A nanobody against a family 20 glycosylhydrolase

A binder that covers a mixed surface has to bury its hydrophobic groups without stranding the polar ones, which give up their hydrogen bonds to water. This site, on a family 20 glycosylhydrolase from Faecalibaculum rodentium, posed that problem: proline and aromatic rings lay among exposed backbone and charged side chains, across helices and loops. All structures and changes in binding described here were computed, and none was measured.

Target sequence: MDKLFAAISLFVASLLFPQTPIRTQHRSVLLDCGRKYYTRDWILDLLEEMEDCHANELVLHFSDDMGLRLESKTYPWLAGSDNAWSLDPSVPDPDPGKVLTQEDILVIGRAASDRGIELIPSFDSPGHMRYILERYREQTGQDIAMSFAPSCLDITNARGVRFVRSLMEEYGRLFGPDRQPAV

Starting nanobody: EVQLVESGGGLVQPGGSLRLSCAASGRDISTSLAGWYRQAPGKGRELVAGIFPKGGYKGYADSVKGRFTISRDNAKNTLYLQMNSLRPEDTAVYYCAFGDPDGYSLLESDFDYWGQGTLVTVSS

The two are predicted to dock like this:
């Protein structure tokens, strides 16, 4: 049973109880963007379907071991692998290097807000970061992963922690109340 | 000593094109983080475009994406900014900047050397 079915189960449970305050019960859909590139237009169509079903939260999970699907203005090389390494080599990335732009997020965010849907970013840390950690090593020549656990950020590495914090700060501005792209 | 000298600025009508050049000495552009910044009157300095030494990855401000192209010529040790479809809001002093040979971010603080600037005016 996939993550969408589990999210839909939570939605159905919410519908079975009297719904006085909608903001105290979450009815969430999780979209796993880390494993697959979903276009802006596809996500806009999803928001229409969510509105029709009274779902009020869209969780965009942008990262896992297999990819990062959100543009970084500070670190544009994070998107730029033409042969991304995969934990499952029998299922190659169908859309290598494709990401949602920060302008795409502004469009999606406005559409979500117009429909009363909260847009929630999700990122894995310190585990399930293999893609990001490999991009960093390829770009900088420096290894910020744990030596025996290449999917895990070494949280004792001050440079690695600073990098991840900086990336999350960039994304925090994008998903904050004013929704401003980085630069 | 590292020196960066911009050229190619000037007055151009909306919709026009300019090519900025940044001649570098004392530093090898092929191994440097390099970028273009601009400062409009009364505004802070903002990133326009950057190019990384490893992999040749490029980043652009959203306001210029699709219109401007950053490039470098390693043989001439020169950084370029091709500016097409210019708009009045592109009016600014444009600066080239270089960072450490292992530079990995387009944060302004990662650029250590700056040129004097070249003025671009986009007006009817």
């Amino acid at each position: 049973m996939d993550k969408l079915f589990a999210a839909i189960s939570l939605f159905v449970a919410s519908l079975l109880f009297p719904q006085t305050p909608i903001r105290t019960q979450h009815r969430s859909v999780l979209l796993d963007c880390g494993r697959k590139y979903y276009t802006r237009d596809w996500i806009l169509d999803l928001l229409e379907e969510m509105e029709d079903c009274h779902a009020n939260e869209l969780v965009l999970h942008f990262s896992d071991d297999m990819g990062l699907r959100l543009e970084s203005k500070t670190y544009p090389w994070l998107a730029g692998s033409d042969n991304a390494w995969s934990l499952d080599p029998s299922v190659p990335d169908p859309d290598p290097g494709k990401v949602l732009t920060q302008e795409d997020i502004l469009v999606i965010g406005r559409a979500a807000s117009d429909r009363g849907i909260e847009l929630i970013p999700s990122f894995d840390s310190p585990g399930h970061m293999r893609y990001i950690l490999e991009r960093y090593r390829e770009q900088t020549g420096q290894d910020i992963a744990m030596s025996f656990a290449p999917s895990c950020l070494d949280i004792t590495n001050a440079r690695g922690v600073r990098f991840v914090r900086s990336l999350m700060e960039e994304y925090g501005r994008l998903f904050g109340p004013d929704r401003q792209p980085a630069v | 000593e590292v020196q960066l000298v911009e050229s190619g600025g000037g007055l151009v009508q909306p919709g026009g094109s300019l090519r900025l050049s940044c001649a570098a000495s004392g530093r090898d552009i092929s191994t440097s983080l390099a970028g273009w910044y601009r400062q409009a009157p009364g505004k802070g300095r903002e990133l326009v475009a950057g190019i990384f030494p490893k992999g040749g990855y490029k980043g652009y401000a959203d306001s210029v994406k699709g219109r401007f192209t950053i490039s470098r010529d390693n043989a001439k040790n020169t950084l370029y900014l091709q500016m097409n479809s210019l708009r009045p809001e592109d009016t600014a002093v444009y600066y080239c900047a270089f960072g450490d040979p292992d530079g990995y971010s387009l944060l302004e603080s990662d650029f250590d050397y700056w040129g004097q600037g070249t003025l671009v005016t986009v007006s009817s």

Residues were numbered sequentially along each chain, without an antibody numbering scheme. In the starting model, the nanobody's CDR2 and CDR3 loops met around the target's P76 and W77, while its framework residues D62 and K65 faced the target's E71 and K73. At each step a script mutated the running best, which at first was the starting nanobody.

Step 1. The binder received Y to F at position 57, in CDR2, and L to R at position 107, in CDR3. Y57 had packed against the target's W77, G80 and Q139 and hydrogen-bonded to the G80 backbone; L107 had rested on the target's T74. Should the binder carry both, the prediction ran, its affinity would fall sharply. No reliable bound arrangement emerged. Losing a hydroxyl or putting a charge at a packing position could each have been responsible.

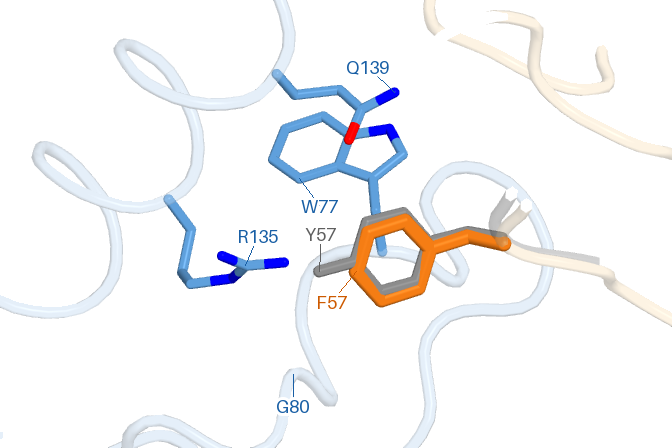
Y to F at position 57 near the target's W77, G80, R135 and Q139, with the old side chain gray, the new one orange and target residues blue. Dashes in these pictures mark polar contacts in a single prediction; the text counts only contacts that most of the models share.

Step 2. The mutation was L to P at position 107, replacing the leucine that lay against the target's T74. Proline vs. the running best: predicted to be much weaker. The complex could not be modelled with confidence. Proline restricts the backbone and lacks an amide hydrogen, so it may have distorted this stretch of CDR3.

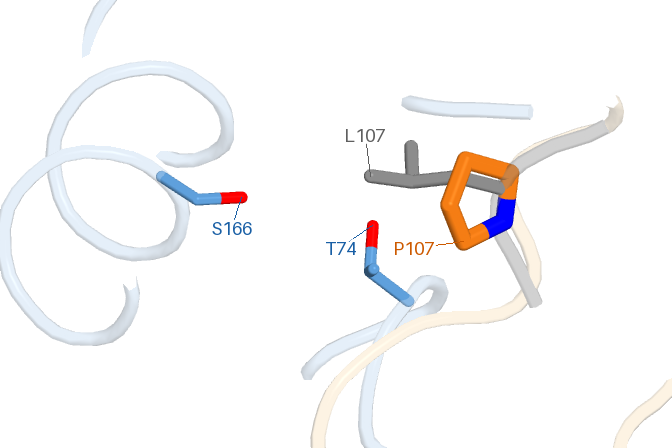
L to P at position 107, overlaid on the earlier pose, with the target's T74 and S166.

Step 3. F to L at position 52, in CDR2, came with Y to N at position 104, in CDR3. F52 had covered the target's P76 and W77. Y104 had lain against the target's Y75, W77, Y136 and T140, with a backbone hydrogen bond to W77. With these mutations, the modelled binder held the target far less firmly. Its placement became uncertain, plausibly because both smaller side chains offered less surface than the rings they replaced.

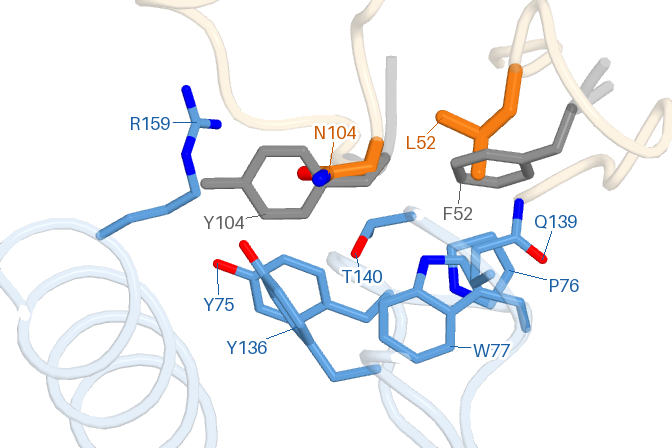
F to L at position 52 and Y to N at position 104, with target residues including Y75, P76, W77 and Y136.

Step 4. Y to Q at position 57 replaced the tyrosine that touched the target's W77, G80 and Q139. Affinity was predicted to fall. Q57 still packed on W77, but the other contacts were gone, including the hydrogen bond to the G80 backbone. A flexible amide apparently could not substitute for a rigid ring with a hydroxyl at its tip.

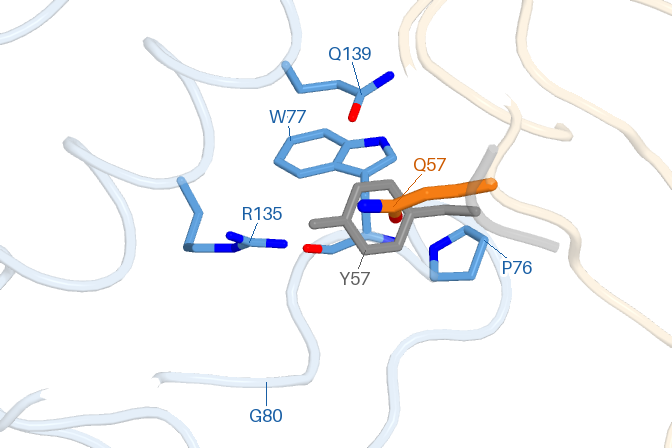
Y to Q at position 57, with the target's P76, W77, G80, R135 and Q139.

Step 5. K to E at position 54, in CDR2, was paired with Y to F at position 57. K54 had packed on the target's Q139 and hydrogen-bonded to it through the backbone; Y57 had spanned the target's W77, G80 and Q139. This pair vs. the running best: far weaker, by prediction. No trustworthy complex was found. The target's nearby E138 might have repelled the glutamate, although the missing hydroxyl, shared with step 1, was also a suspect.

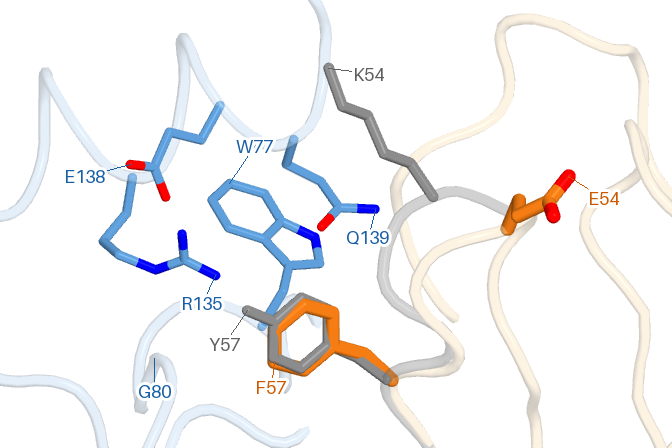
K to E at position 54 and Y to F at position 57, with the target's W77, G80, R135, E138 and Q139.

Step 6. Next came L to T at position 106, in CDR3. L106 had packed on the target's P76 while its backbone hydrogen-bonded to that of the target's T74. With threonine, the binder was expected to hold the target much less firmly. The model settled on no clear binding position. Being shorter, polar and branched near the backbone, threonine probably covered the proline poorly and may have strained the backbone pairing.

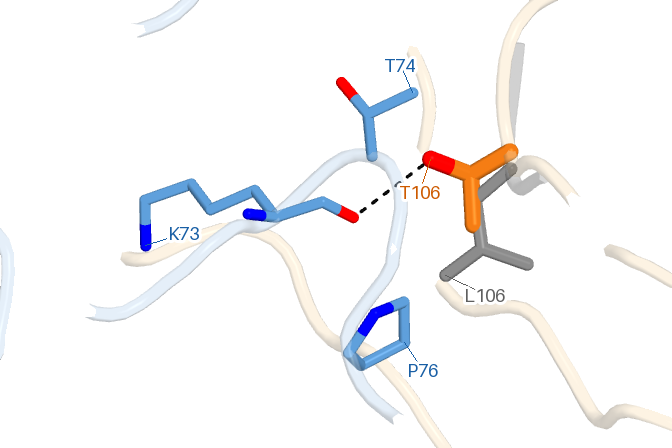
L to T at position 106, with the target's K73, T74 and P76.

Step 7. G to R at position 59, in CDR2, accompanied Y to K at position 104. G59 had only grazed the target's P76, whereas Y104 had sat among the target's Y75, W77, Y136 and T140. The computed affinity dropped steeply, and the binder had no convincing placement. Arginine may have crowded the space left by glycine, or lysine may have suited the aromatic surroundings badly.

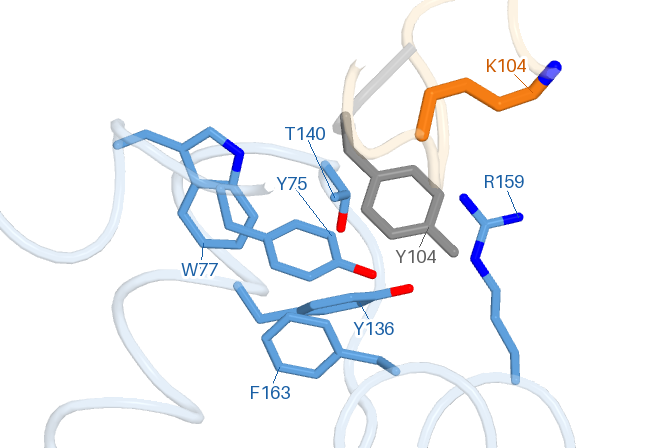
Y to K at position 104, overlaid on the earlier pose, with target residues including Y75, W77, Y136 and T140.

Step 8. Y to F at position 104 removed only the hydroxyl from the ring that touched the target's Y75, W77, Y136 and T140. Phenylalanine vs. the running best: about equivalent in predicted affinity. F104 kept that packing and the backbone hydrogen bond to W77, and also reached the target's F163. The hydroxyl therefore seemed dispensable, but with no clear gain, tyrosine stayed.

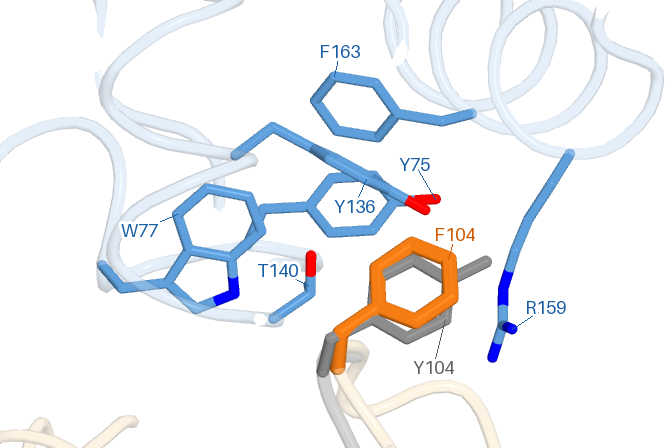
Y to F at position 104, with target residues including Y75, W77, Y136, T140 and F163.

Step 9. S to Y at position 105, in CDR3, enlarged a residue that had nestled against the target's Y75. With tyrosine there, the binder held the target far less firmly in the prediction. No dependable pose remained. Serine may have suited the local space or loop shape in a way the large ring did not.

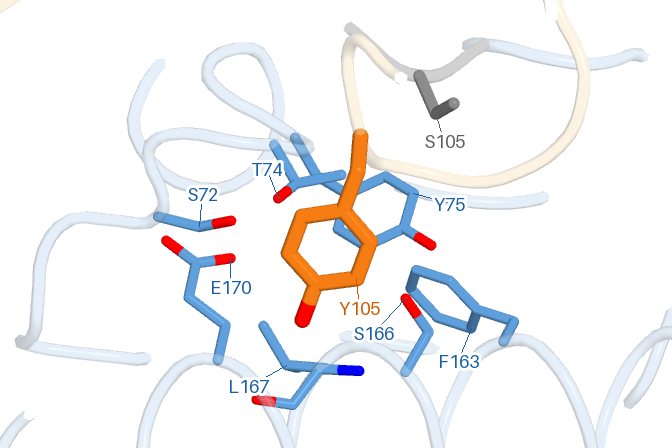
S to Y at position 105, overlaid on the earlier pose, with target residues including T74, Y75, F163 and S166.

Step 10. The mutations were D to S at position 28, in CDR1, and D to A at position 112, in CDR3. Neither aspartate had made lasting contact with the target. Affinity was predicted to rise, and this variant became the running best. The new residues made no steady contact either, and the binder's Y104 stopped packing on the target's W77, so contacts did not explain the gain. Reduced negative charge or altered loop shape might have helped, through either mutation or both.

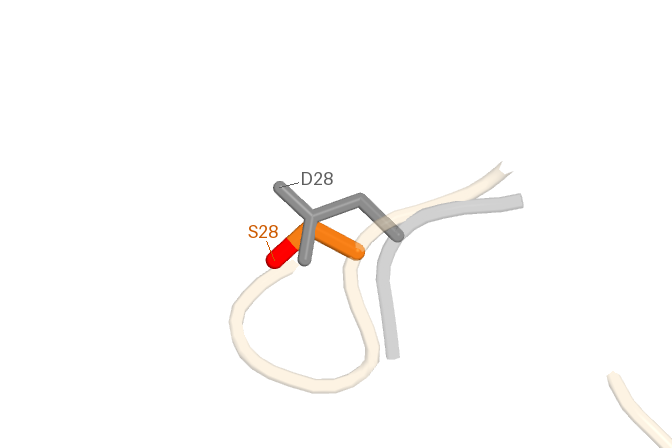
D to S at position 28, with no target residue close enough to be drawn.

Step 11. F to W at position 52 was combined with S to R at position 105. F52 had lain over the target's P76 and W77, and S105 against the target's Y75. These mutations vs. the running best: much weaker in computed binding. The way the proteins met was left unresolved. Either replacement might have fitted poorly against the target's rings.

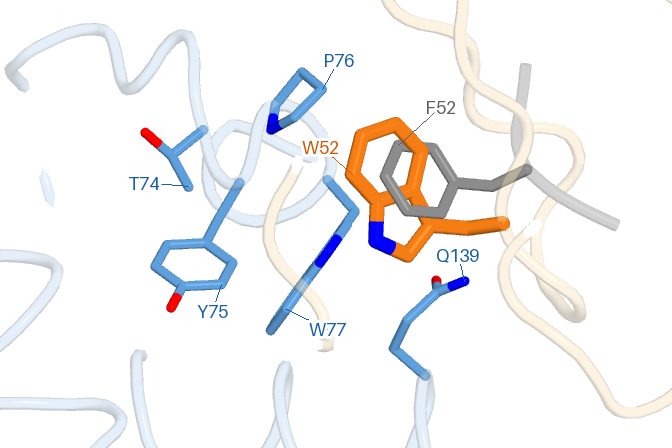
F to W at position 52, with the target's T74, Y75, P76, W77 and Q139.

Step 12. Y to V at position 57 came with S to N at position 105. In the running best, Y57 packed on the target's W77 and G80 and hydrogen-bonded to the target's R135 and G80 backbone; S105 touched the target's Y75. With both mutations, the binder's predicted hold was far looser. No credible complex formed in the model. Valine could not supply tyrosine's side-chain hydrogen bonds, though asparagine may also have contributed.

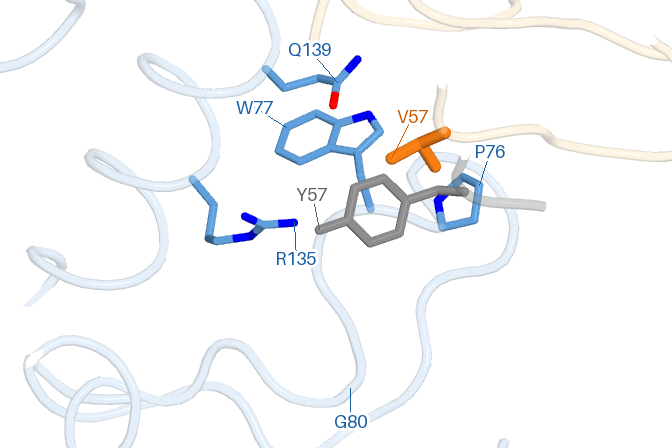
Y to V at position 57, with the target's P76, W77, G80, R135 and Q139.

Step 13. F to Y at position 52 added a hydroxyl to the ring on the target's P76 and W77, and S to A at position 105 removed one beside the target's Y75. Affinity was expected to fall a long way, and the binder could not be placed reliably. If serine was the important loss, smallness alone was not enough at 105, but the new tyrosine could equally have been the cause.

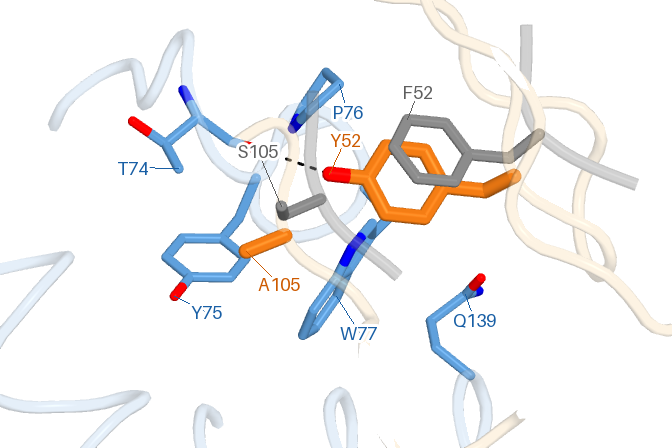
F to Y at position 52 and S to A at position 105, with the target's T74, Y75, P76, W77 and Q139.

Step 14. D to G at position 100 changed a CDR3 residue with no persistent target contact. Glycine vs. the running best: predicted to be stronger, so it was carried forward. G100 made no steady contact either. The binder's K54 lost a hydrogen bond to the backbone of the target's E138, and its Y104 stopped packing on the target's Y75 and Y136. These losses did not account for a gain; added loop freedom or the removal of another negative charge might have.

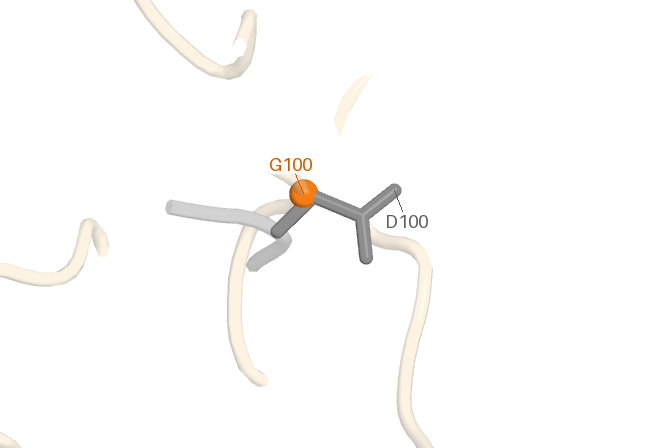
D to G at position 100, with no target residue near enough to show.

Step 15. I to V at position 29 shortened a CDR1 side chain that had not consistently touched the target. With valine, the modelled binder held the target about as firmly. V29 also stayed clear of the interface, which probably made the missing methyl group unimportant. Isoleucine was retained.

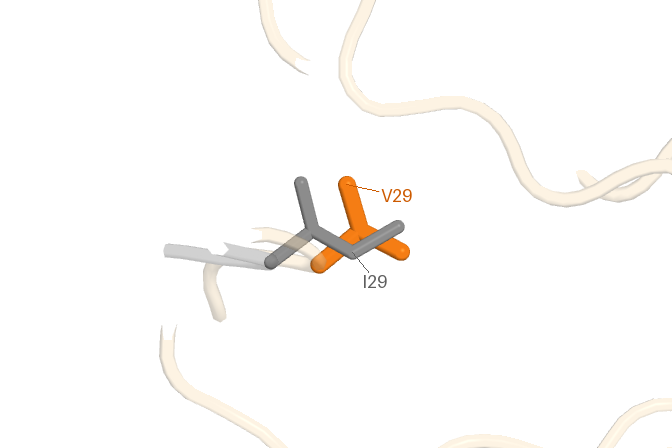
I to V at position 29, with no target residue within drawing range.

Step 16. Y to I at position 104 was joined by S to M at position 105. Y104 now packed on the target's T140 and kept its backbone hydrogen bond to the target's W77, while S105 still met the target's Y75. Predicted affinity fell greatly, and no well-defined pose survived. Hydrophobicity alone was apparently insufficient at one or both positions.

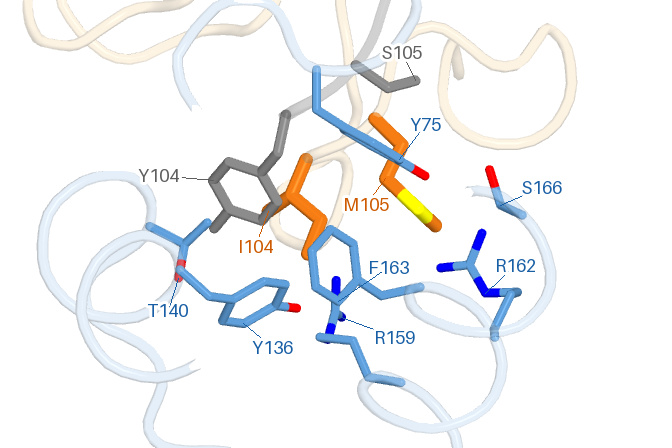
Y to I at position 104 and S to M at position 105, with target residues including Y75, Y136, T140 and F163.

Step 17. K to H at position 54 came with L to N at position 107. K54 had engaged the target's Q139, and L107 the target's T74. The pair vs. the running best: weaker, as computed. H54 preserved the packing and backbone hydrogen bond with Q139, while N107 traded T74 packing for a hydrogen bond to the target's S166. The binder's Y104 gained a hydrogen bond to the backbone of the target's T140, and its K65 no longer lay near the target's like-charged K73. Leucine's lost packing may have outweighed these changes, although histidine could not be cleared.

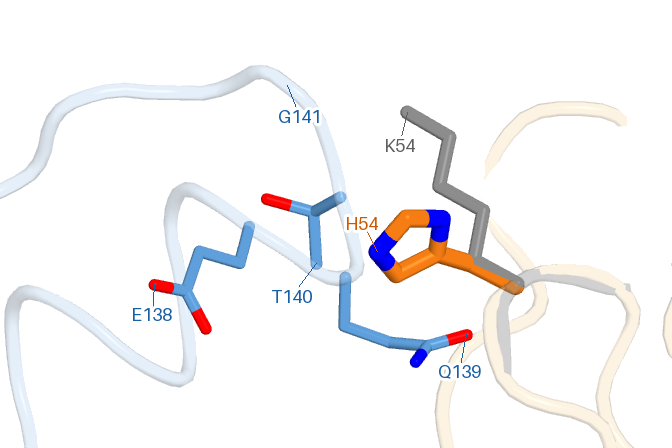
K to H at position 54, with the target's E138, Q139, T140 and G141.

Step 18. K to V at position 58, in CDR2, was paired with S to R at position 105. K58 had just brushed the target's P76, and S105 had packed on the target's Y75. With these mutations, the binder was predicted to hold the target far less firmly. V58 remained marginal, and R105 packed on the target's T74 as well as Y75, so the contacts offered no clear explanation. Partly burying arginine's charge was one possible cost.

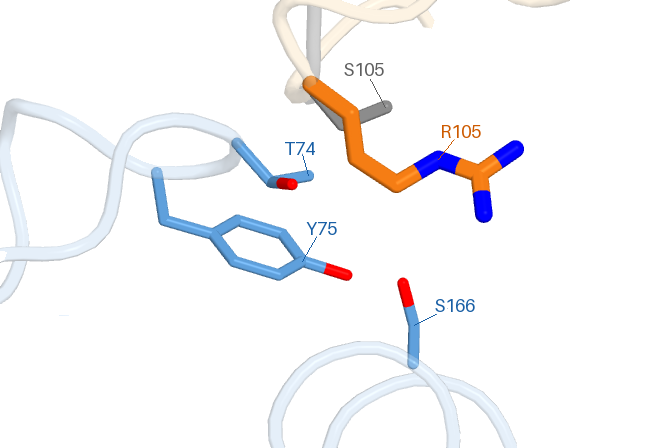
S to R at position 105, with the target's T74, Y75 and S166.

The best design overall came from step 14 and carried D to S at position 28, D to G at position 100 and D to A at position 112. Its predicted binding was far better than the starting nanobody's, though its interface was modelled with only moderate confidence.

Final nanobody: EVQLVESGGGLVQPGGSLRLSCAASGRSISTSLAGWYRQAPGKGRELVAGIFPKGGYKGYADSVKGRFTISRDNAKNTLYLQMNSLRPEDTAVYYCAFGGPDGYSLLESDFAYWGQGTLVTVSS

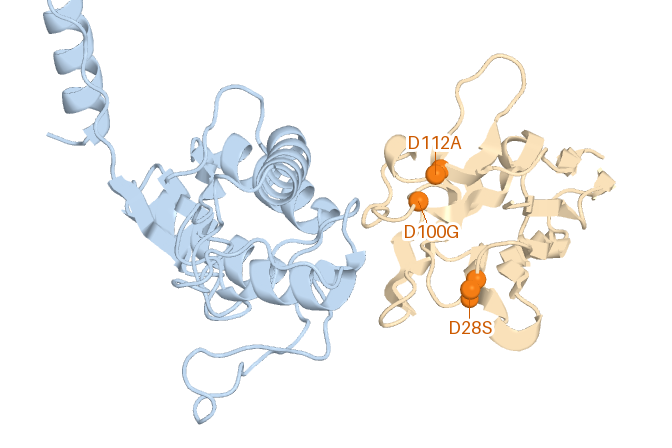
The whole final complex, with the target pale blue, the binder pale orange and side chains differing from the start as orange spheres.

The predictions favored preserving the binder's grip around the target's T74 to W77. In CDR2, that meant tyrosine at 57, finally packed on the target's W77 and S81 and hydrogen-bonded to its R135. It also meant phenylalanine at 52, over the target's P76, W77 and Q139, and lysine at 54, against Q139, though neither was mutated alone. In CDR3, they favored an aromatic ring at 104, with or without a hydroxyl, serine at 105 against the target's Y75, and leucines at 106 and 107 on the target's P76 and T74. Salt bridges from the binder's D62 and D102 to the target's K73 and R159 completed the final interface but went untested.

The clearest things to avoid were glutamine at 57, tyrosine at 105, threonine at 106 and proline at 107, each of which lowered predicted affinity by itself. No mutation of a contacting residue brought a clear gain. What the predictions favored instead was replacing loop aspartates that made no steady target contact with small, uncharged residues.